Fitting a helical minibinder to a HigB family toxin

The surface covered by the binder lay on a HigB family toxin from a type II toxin-antitoxin system of Pseudomonas. It consisted of beta strands bearing mostly hydrophobic side chains, bordered by loops and helical turns, with charged and polar groups around the rim. A minibinder of 66 residues laid its second and third helices across it.

Target sequence: MRLIGREKLTPLQGKGDRAEKWLRGWVAEIISAHWKQPADVNEQFPNSSLKGDGVFHFPVESCGVAIQLMIAFPQGVALITDLISEDKHEH

Starting binder: SSSVSEEEIEKIIELIREFLEEAKKSGIKDEDEVLVKVLPKVQHYLNSQELFDLFVDIVEEYFENQ

All structures and binding effects described here were predicted by a model, so they are plausible guesses and not measurements.

At the start, E31 and D32 of binder helix 2 formed salt bridges with target R2, while L39 and Q43 rested on target M70. From helix 3, F52 covered target M70, I71, A72 and L79, and Q49 hydrogen-bonded to the backbone of target I71. Binder D53, V56, D57 and E60 gathered around target Q75. Each round mutated the current lead, initially this design, and was judged against it.

Round 1 introduced E31M+V36T in helix 2, and predicted affinity decreased. Binder E31 had paired with target R2, and V36 had grazed a patch around target I4, G5 and L79. The variant could not be placed reliably, so its contacts were unknown. Losing a charge or adding a hydroxyl beside nonpolar groups might each have contributed.

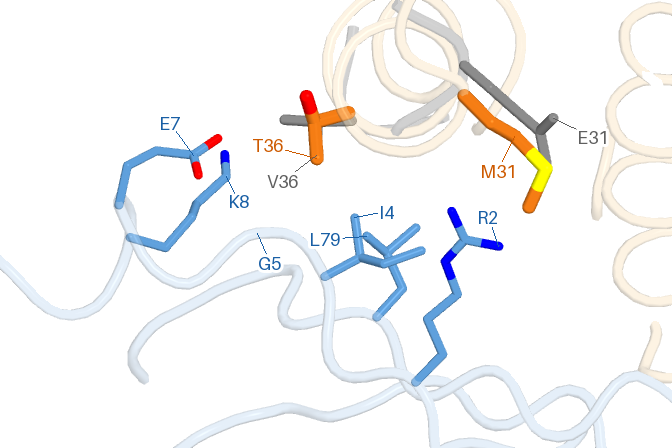
E31M+V36T near target R2, I4, G5 and L79, with old side chains in gray, new ones in orange and target residues in blue. Dashes in these pictures mark polar contacts in a single prediction; the description keeps to bonds found in a majority of the models.

In round 2, L35F+D53N was predicted to improve binding. In helix 2, L35 had scarcely reached target I4 and L79, whereas the larger phenylalanine packed against both. In helix 3, N53 kept the aspartate's contact with target P74 and its backbone hydrogen bond to target Q75, and added contact with target A72. Binder E60 lost its contact with Q75. Fuller hydrophobic coverage was a plausible explanation, although neither mutation was tested alone. The variant became the current lead.

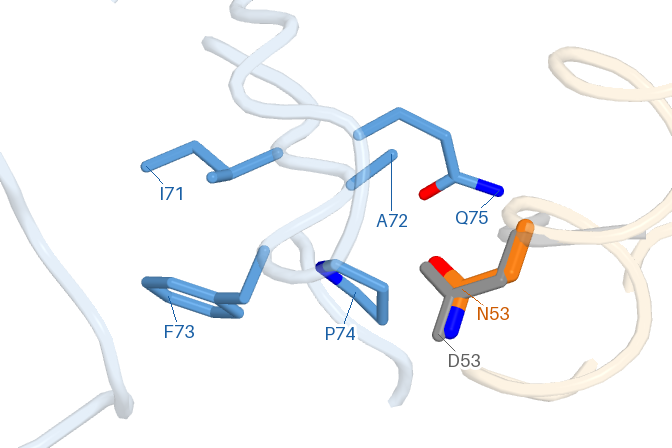
Binder mutation D53N beside target A72, P74 and Q75.

Round 3 combined D32Y+N53Y+V56F and came out far behind in the prediction. Binder D32 had engaged target R2 and I4, N53 had lain against target P74, and V56 had nestled among target A72, Q75 and V77. No dependable binding mode emerged. The three aromatic rings may have needed more room than was available, and the charge facing R2 from position 32 was gone.

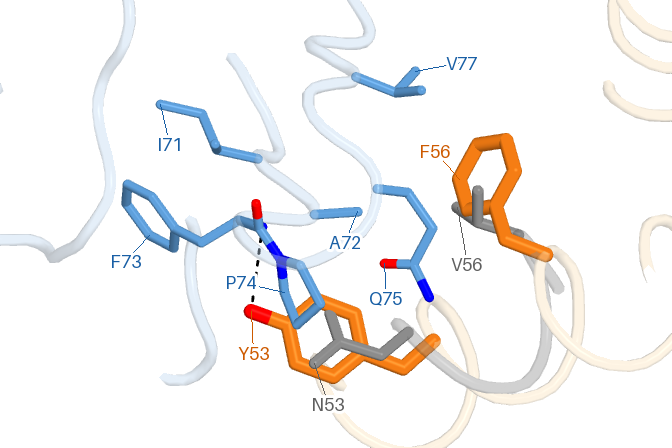
N53Y+V56F with target A72, P74, Q75 and V77.

E31D+D32L, in round 4, was expected to reduce affinity greatly. Both original side chains had formed salt bridges with target R2, and the model found no convincing placement for the variant. A shorter acid at position 31 apparently could not make up for a leucine in place of the acid at 32.

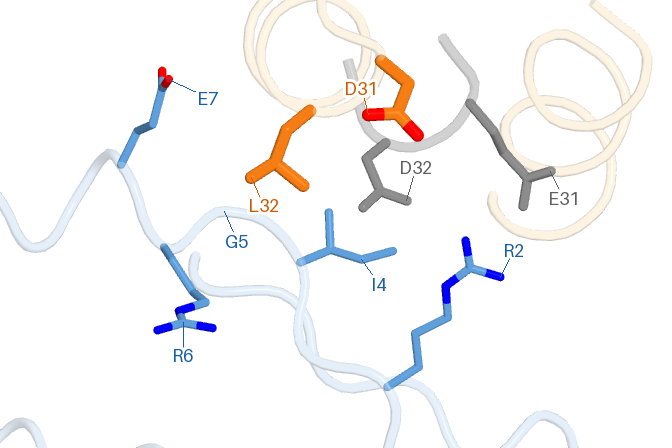
E31D+D32L alongside target R2, I4 and G5.

Round 5 tested F35W+F52Y, which was predicted to be strongly deleterious. The two binder phenylalanines had approached target L79 from different helices, with F35 also covering I4 and F52 covering M70, I71 and A72. The new complex was too uncertain to interpret, but a bulkier indole or a buried hydroxyl could have fitted poorly on these nonpolar strands.

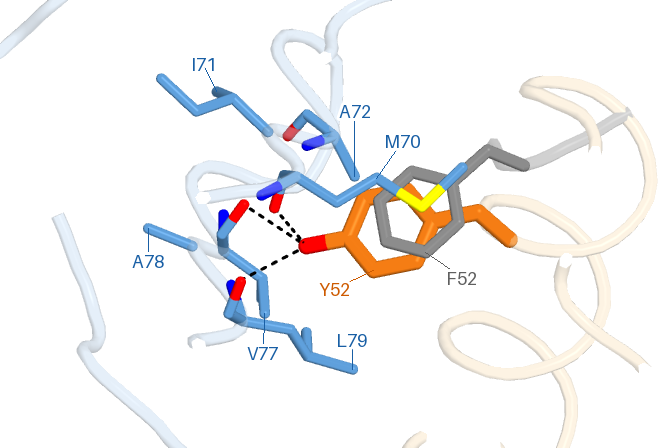
F52Y among target M70, I71, A72 and L79.

With D32G+F52Y in round 6, predicted affinity decreased sharply. Glycine removed the side chain that had met target R2 and I4, and it also tends to destabilize helices. Tyrosine again added a hydroxyl to the ring that had covered target M70 and L79. With no reliable pose, the two effects could not be separated.

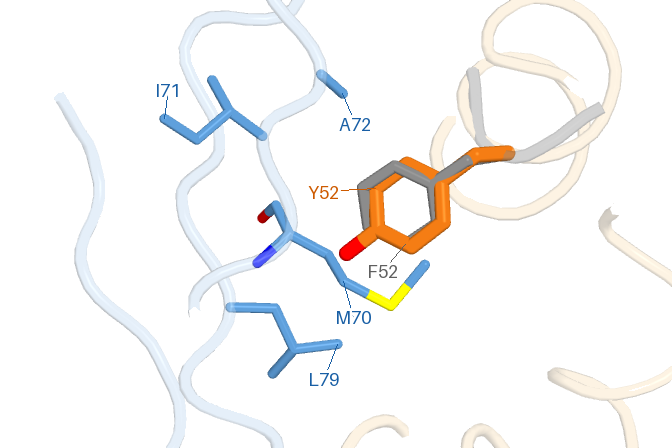
F52Y laid onto the earlier design's pose, with target M70, I71, A72 and L79.

Round 7 brought S48D+Q49L, and the pair was predicted to impair binding. Binder position 48, in the loop before helix 3, only brushed target D53 with either residue. L49 packed against that aspartate but could not reproduce the hydrogen bond from Q49 to the backbone of target I71. Trading this bond for a nonpolar contact with a charged residue was probably unfavorable.

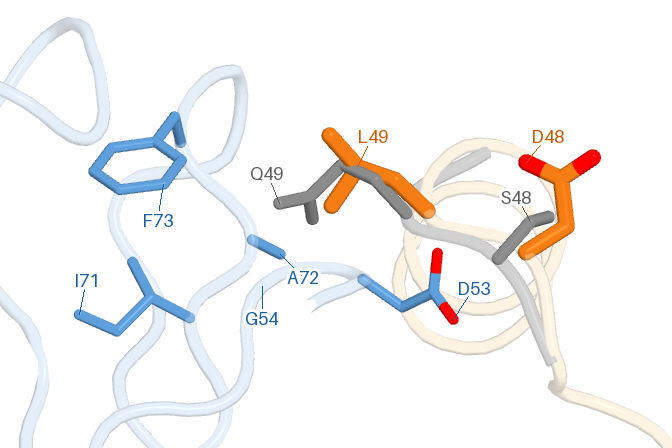
S48D+Q49L near target D53, G54 and I71.

In round 8, P40A+F52L came out ahead in the prediction. L52 kept the ring's contacts with target M70 and I71, gave up A72 and L79, and reached G54. Binder Q43 gained packing against target T81 and a hydrogen bond to target D82, while binder L39 left T81 and N53 left A72. Position 40 made no consistent target contact before or after, but removing a proline may have regularized helix 2, and the smaller leucine may have let the helices settle differently. Both mutations passed into the current lead, with their separate contributions unresolved.

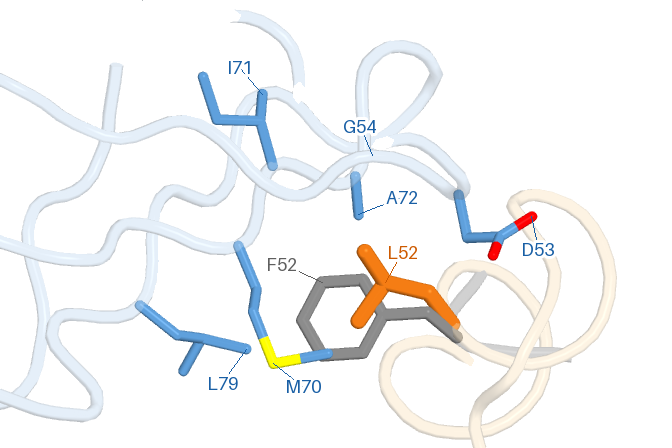
F52L with target G54, M70, I71, A72 and L79.

N47H+Q49E+D57S followed in round 9 and was expected to reduce affinity. Binder loop position 47 stayed at the fringe of target D53, and S57 preserved the hydrogen bond to target Q75. E49, however, lost the bond to the target I71 backbone and lay against target D53, a presumably poor neighbor for another acid. Binder Q43 also lost its bond to target D82, and L52 its contact with target G54.

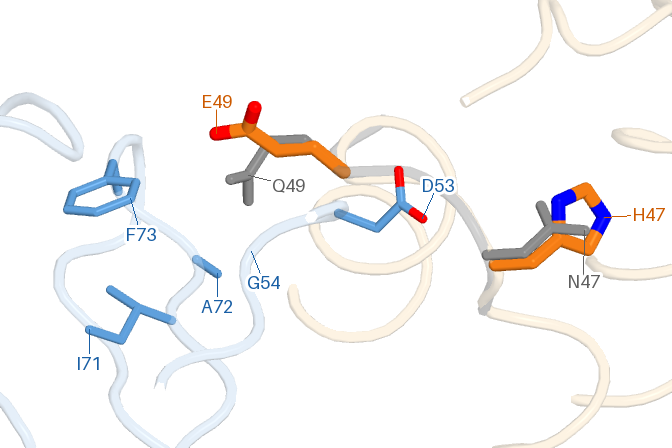
N47H+Q49E beside target D53, G54 and I71.

Round 10 made the mutations L52I+V56L in helix 3, and predicted affinity fell steeply. L52 had fitted against target G54, M70 and I71, and V56 against target A72, Q75 and V77. The variant had no trustworthy pose. Since both sites stayed hydrophobic, the result suggested that branching or length mattered at one or both.

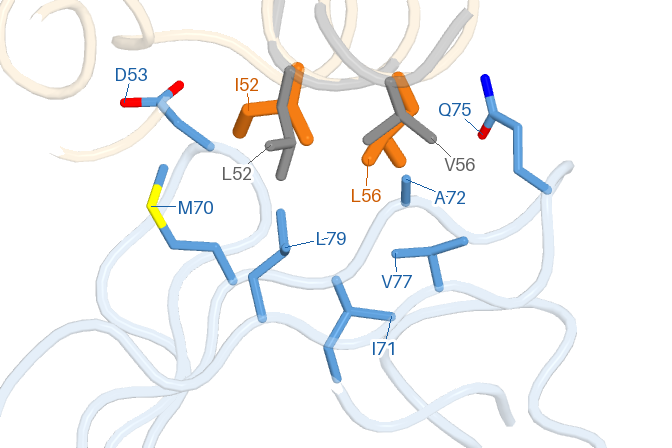
L52I+V56L overlaid on the earlier design's pose, with target M70, I71, A72, Q75 and V77.

In round 11, S48D+Q49M+L52A was predicted to impair binding severely. Binder D48 pressed against the like-charged target D53. M49 packed against target D53, G54 and F73 and formed a backbone-to-backbone hydrogen bond with D53, but the bond to I71 disappeared. A52 reached only target M70. Elsewhere, binder F35 lost target L79, N53 regained target A72, and Q43 exchanged its bond to target D82 for one to the T81 backbone. The added contacts seemingly could not offset charge repulsion, the missing I71 bond and thinner central packing.

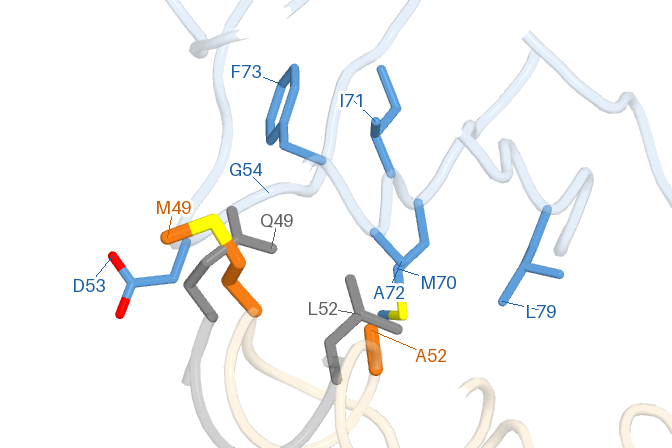
Q49M+L52A among target D53, G54, M70, I71 and F73.

Round 12 tried Q49V+N53I+V56Y, which came out far behind in the prediction. Valine had no amide to bond with the target I71 backbone, isoleucine put a branched side chain where N53 had met target P74, and tyrosine was much larger than the valine beside target A72 and V77. Any of these could have mattered, as the binder's placement was left unresolved.

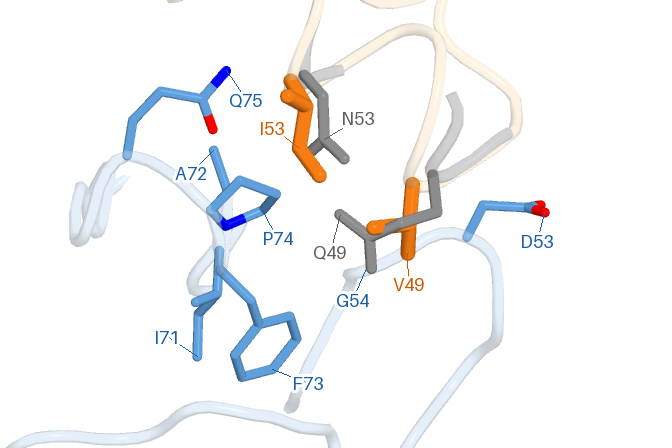
Q49V+N53I laid onto the earlier design's pose, near target I71, P74 and Q75.

For L39I+L46Y+Q49Y in round 13, the prediction was a large decrease in affinity. Binder L39 had rested on target L79, loop residue L46 had skimmed target M70, and Q49 had bonded to target I71. No credible complex was obtained. Loss of the glutamine was a possible cause shared with earlier rounds, though the leucine replacements may also have disturbed packing.

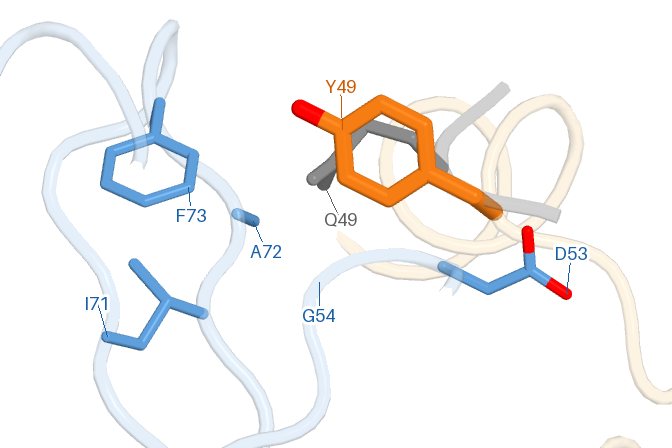
Q49Y with target D53, G54, I71 and F73.

Round 14 introduced A23V+Q43R+N53Y and was predicted to be highly deleterious. Position 23, in binder helix 1, had no persistent target contact in either form. R43 made a salt bridge with target D82 but gave up the glutamine's packing on M70 and T81. Y53 kept the asparagine's contacts and added target A72. Meanwhile, binder Q49 traded its bond to target I71 for contact with target D53, and L52 lost target G54. The local gains may have come at the expense of the overall fit.

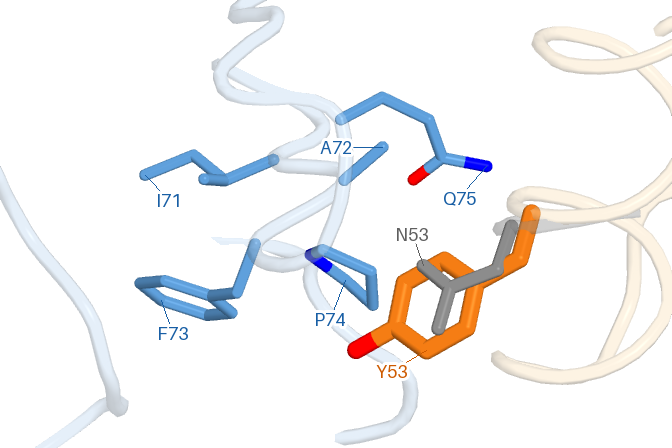
N53Y beside target A72, P74 and Q75.

In round 15, E31S+V36M+E60L was expected to enhance affinity. S31 replaced the salt bridge to target R2 with a hydrogen bond, while binder D32 kept its own bridge. M36 packed against target I4, G5 and K8, which valine had only grazed. L60 settled against target Q75, as did binder D57, although Q43 lost its bond to target D82. Nonpolar side chains plausibly filled loosely covered edges of the site, but no single mutation could be credited. All three were carried into the current lead.

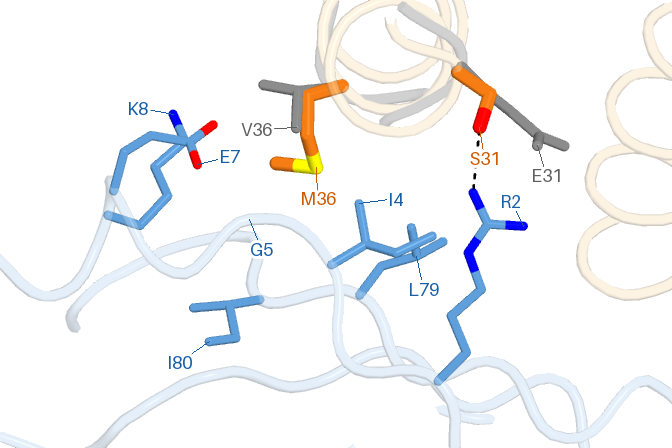
E31S+V36M with target R2, I4, G5 and K8.

Q43A+Q49R+N53Q, in round 16, was predicted to impair binding greatly. Alanine removed most of the side chain that had touched target M70 and T81, arginine replaced the amide bonded to target I71, and glutamine lengthened the residue beside target P74. Although R49 might in principle have paired with target D53, the model offered no reliable pose to support that.

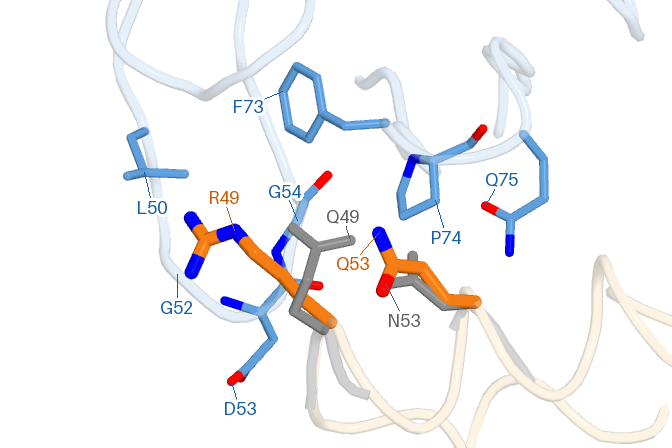
Q49R+N53Q superimposed on the earlier design's pose, near target D53, F73, P74 and Q75.

Round 17 tested D32N+L52Q, and predicted affinity decreased. N32 still packed against target I4 but lost the salt bridge to R2. Q52 kept target M70 and hydrogen-bonded to the backbone of target D53, but relinquished G54 and I71, and binder Q43 lost contact with M70. The new bond probably did not repay the missing charge pair and nonpolar packing.

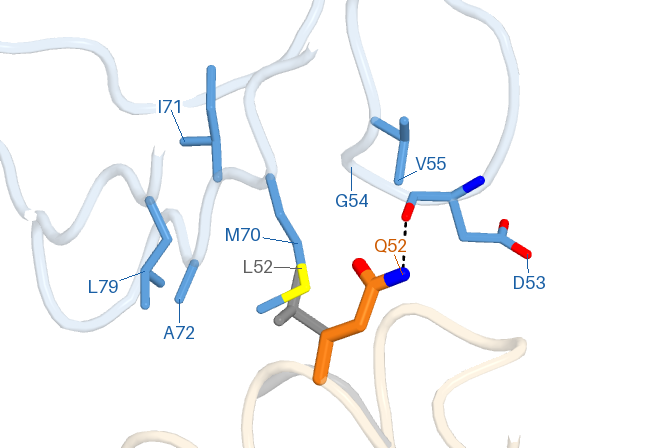
L52Q among target D53, G54, M70 and I71.

The best design overall was the lead from round 15, which came out far ahead of the starting binder in the prediction. It carried E31S+L35F+V36M+P40A+F52L+D53N+E60L, accumulated in rounds 2, 8 and 15, and its interface was modelled with confidence.

Final binder: SSSVSEEEIEKIIELIREFLEEAKKSGIKDSDEVFMKVLAKVQHYLNSQELLNLFVDIVLEYFENQ

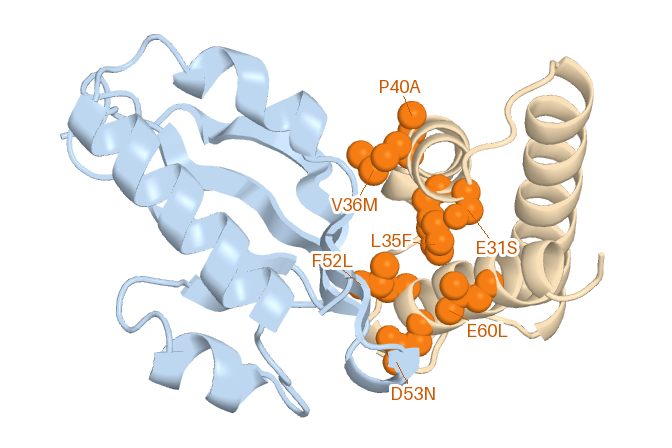
The whole final complex, with the target in pale blue, the binder in pale orange and side chains that differ from the start as orange spheres.

Against this target, the predictions favored a closely fitted hydrophobic center with specific polar contacts at its rim. On binder helix 2, this meant phenylalanine at 35, methionine at 36 and leucine at 39 over target I4 and L79, glutamine at 43 over M70 and T81, and alanine in place of proline at 40. Target R2 was best served by aspartate at binder position 32, with a small hydrogen-bonding residue sufficient at 31. On helix 3, the preferred residues were glutamine at 49 for the target I71 backbone, leucine at 52 for target G54, M70 and I71, asparagine at 53 for target P74, and a compact valine at 56. A hydrogen-bonding side chain at 57 and leucine at 60 completed the surroundings of target Q75.

The predictions disfavored every variant that replaced binder D32 or Q49, enlarged N53 or V56, or put an acid at 48 near target D53. The same held for tryptophan at 35 and for polar, very small or beta-branched residues at 52. Because the mutations always came in groups, these were patterns across combinations, and the best supported was to keep the acid facing target R2 and the glutamine facing the backbone of target I71.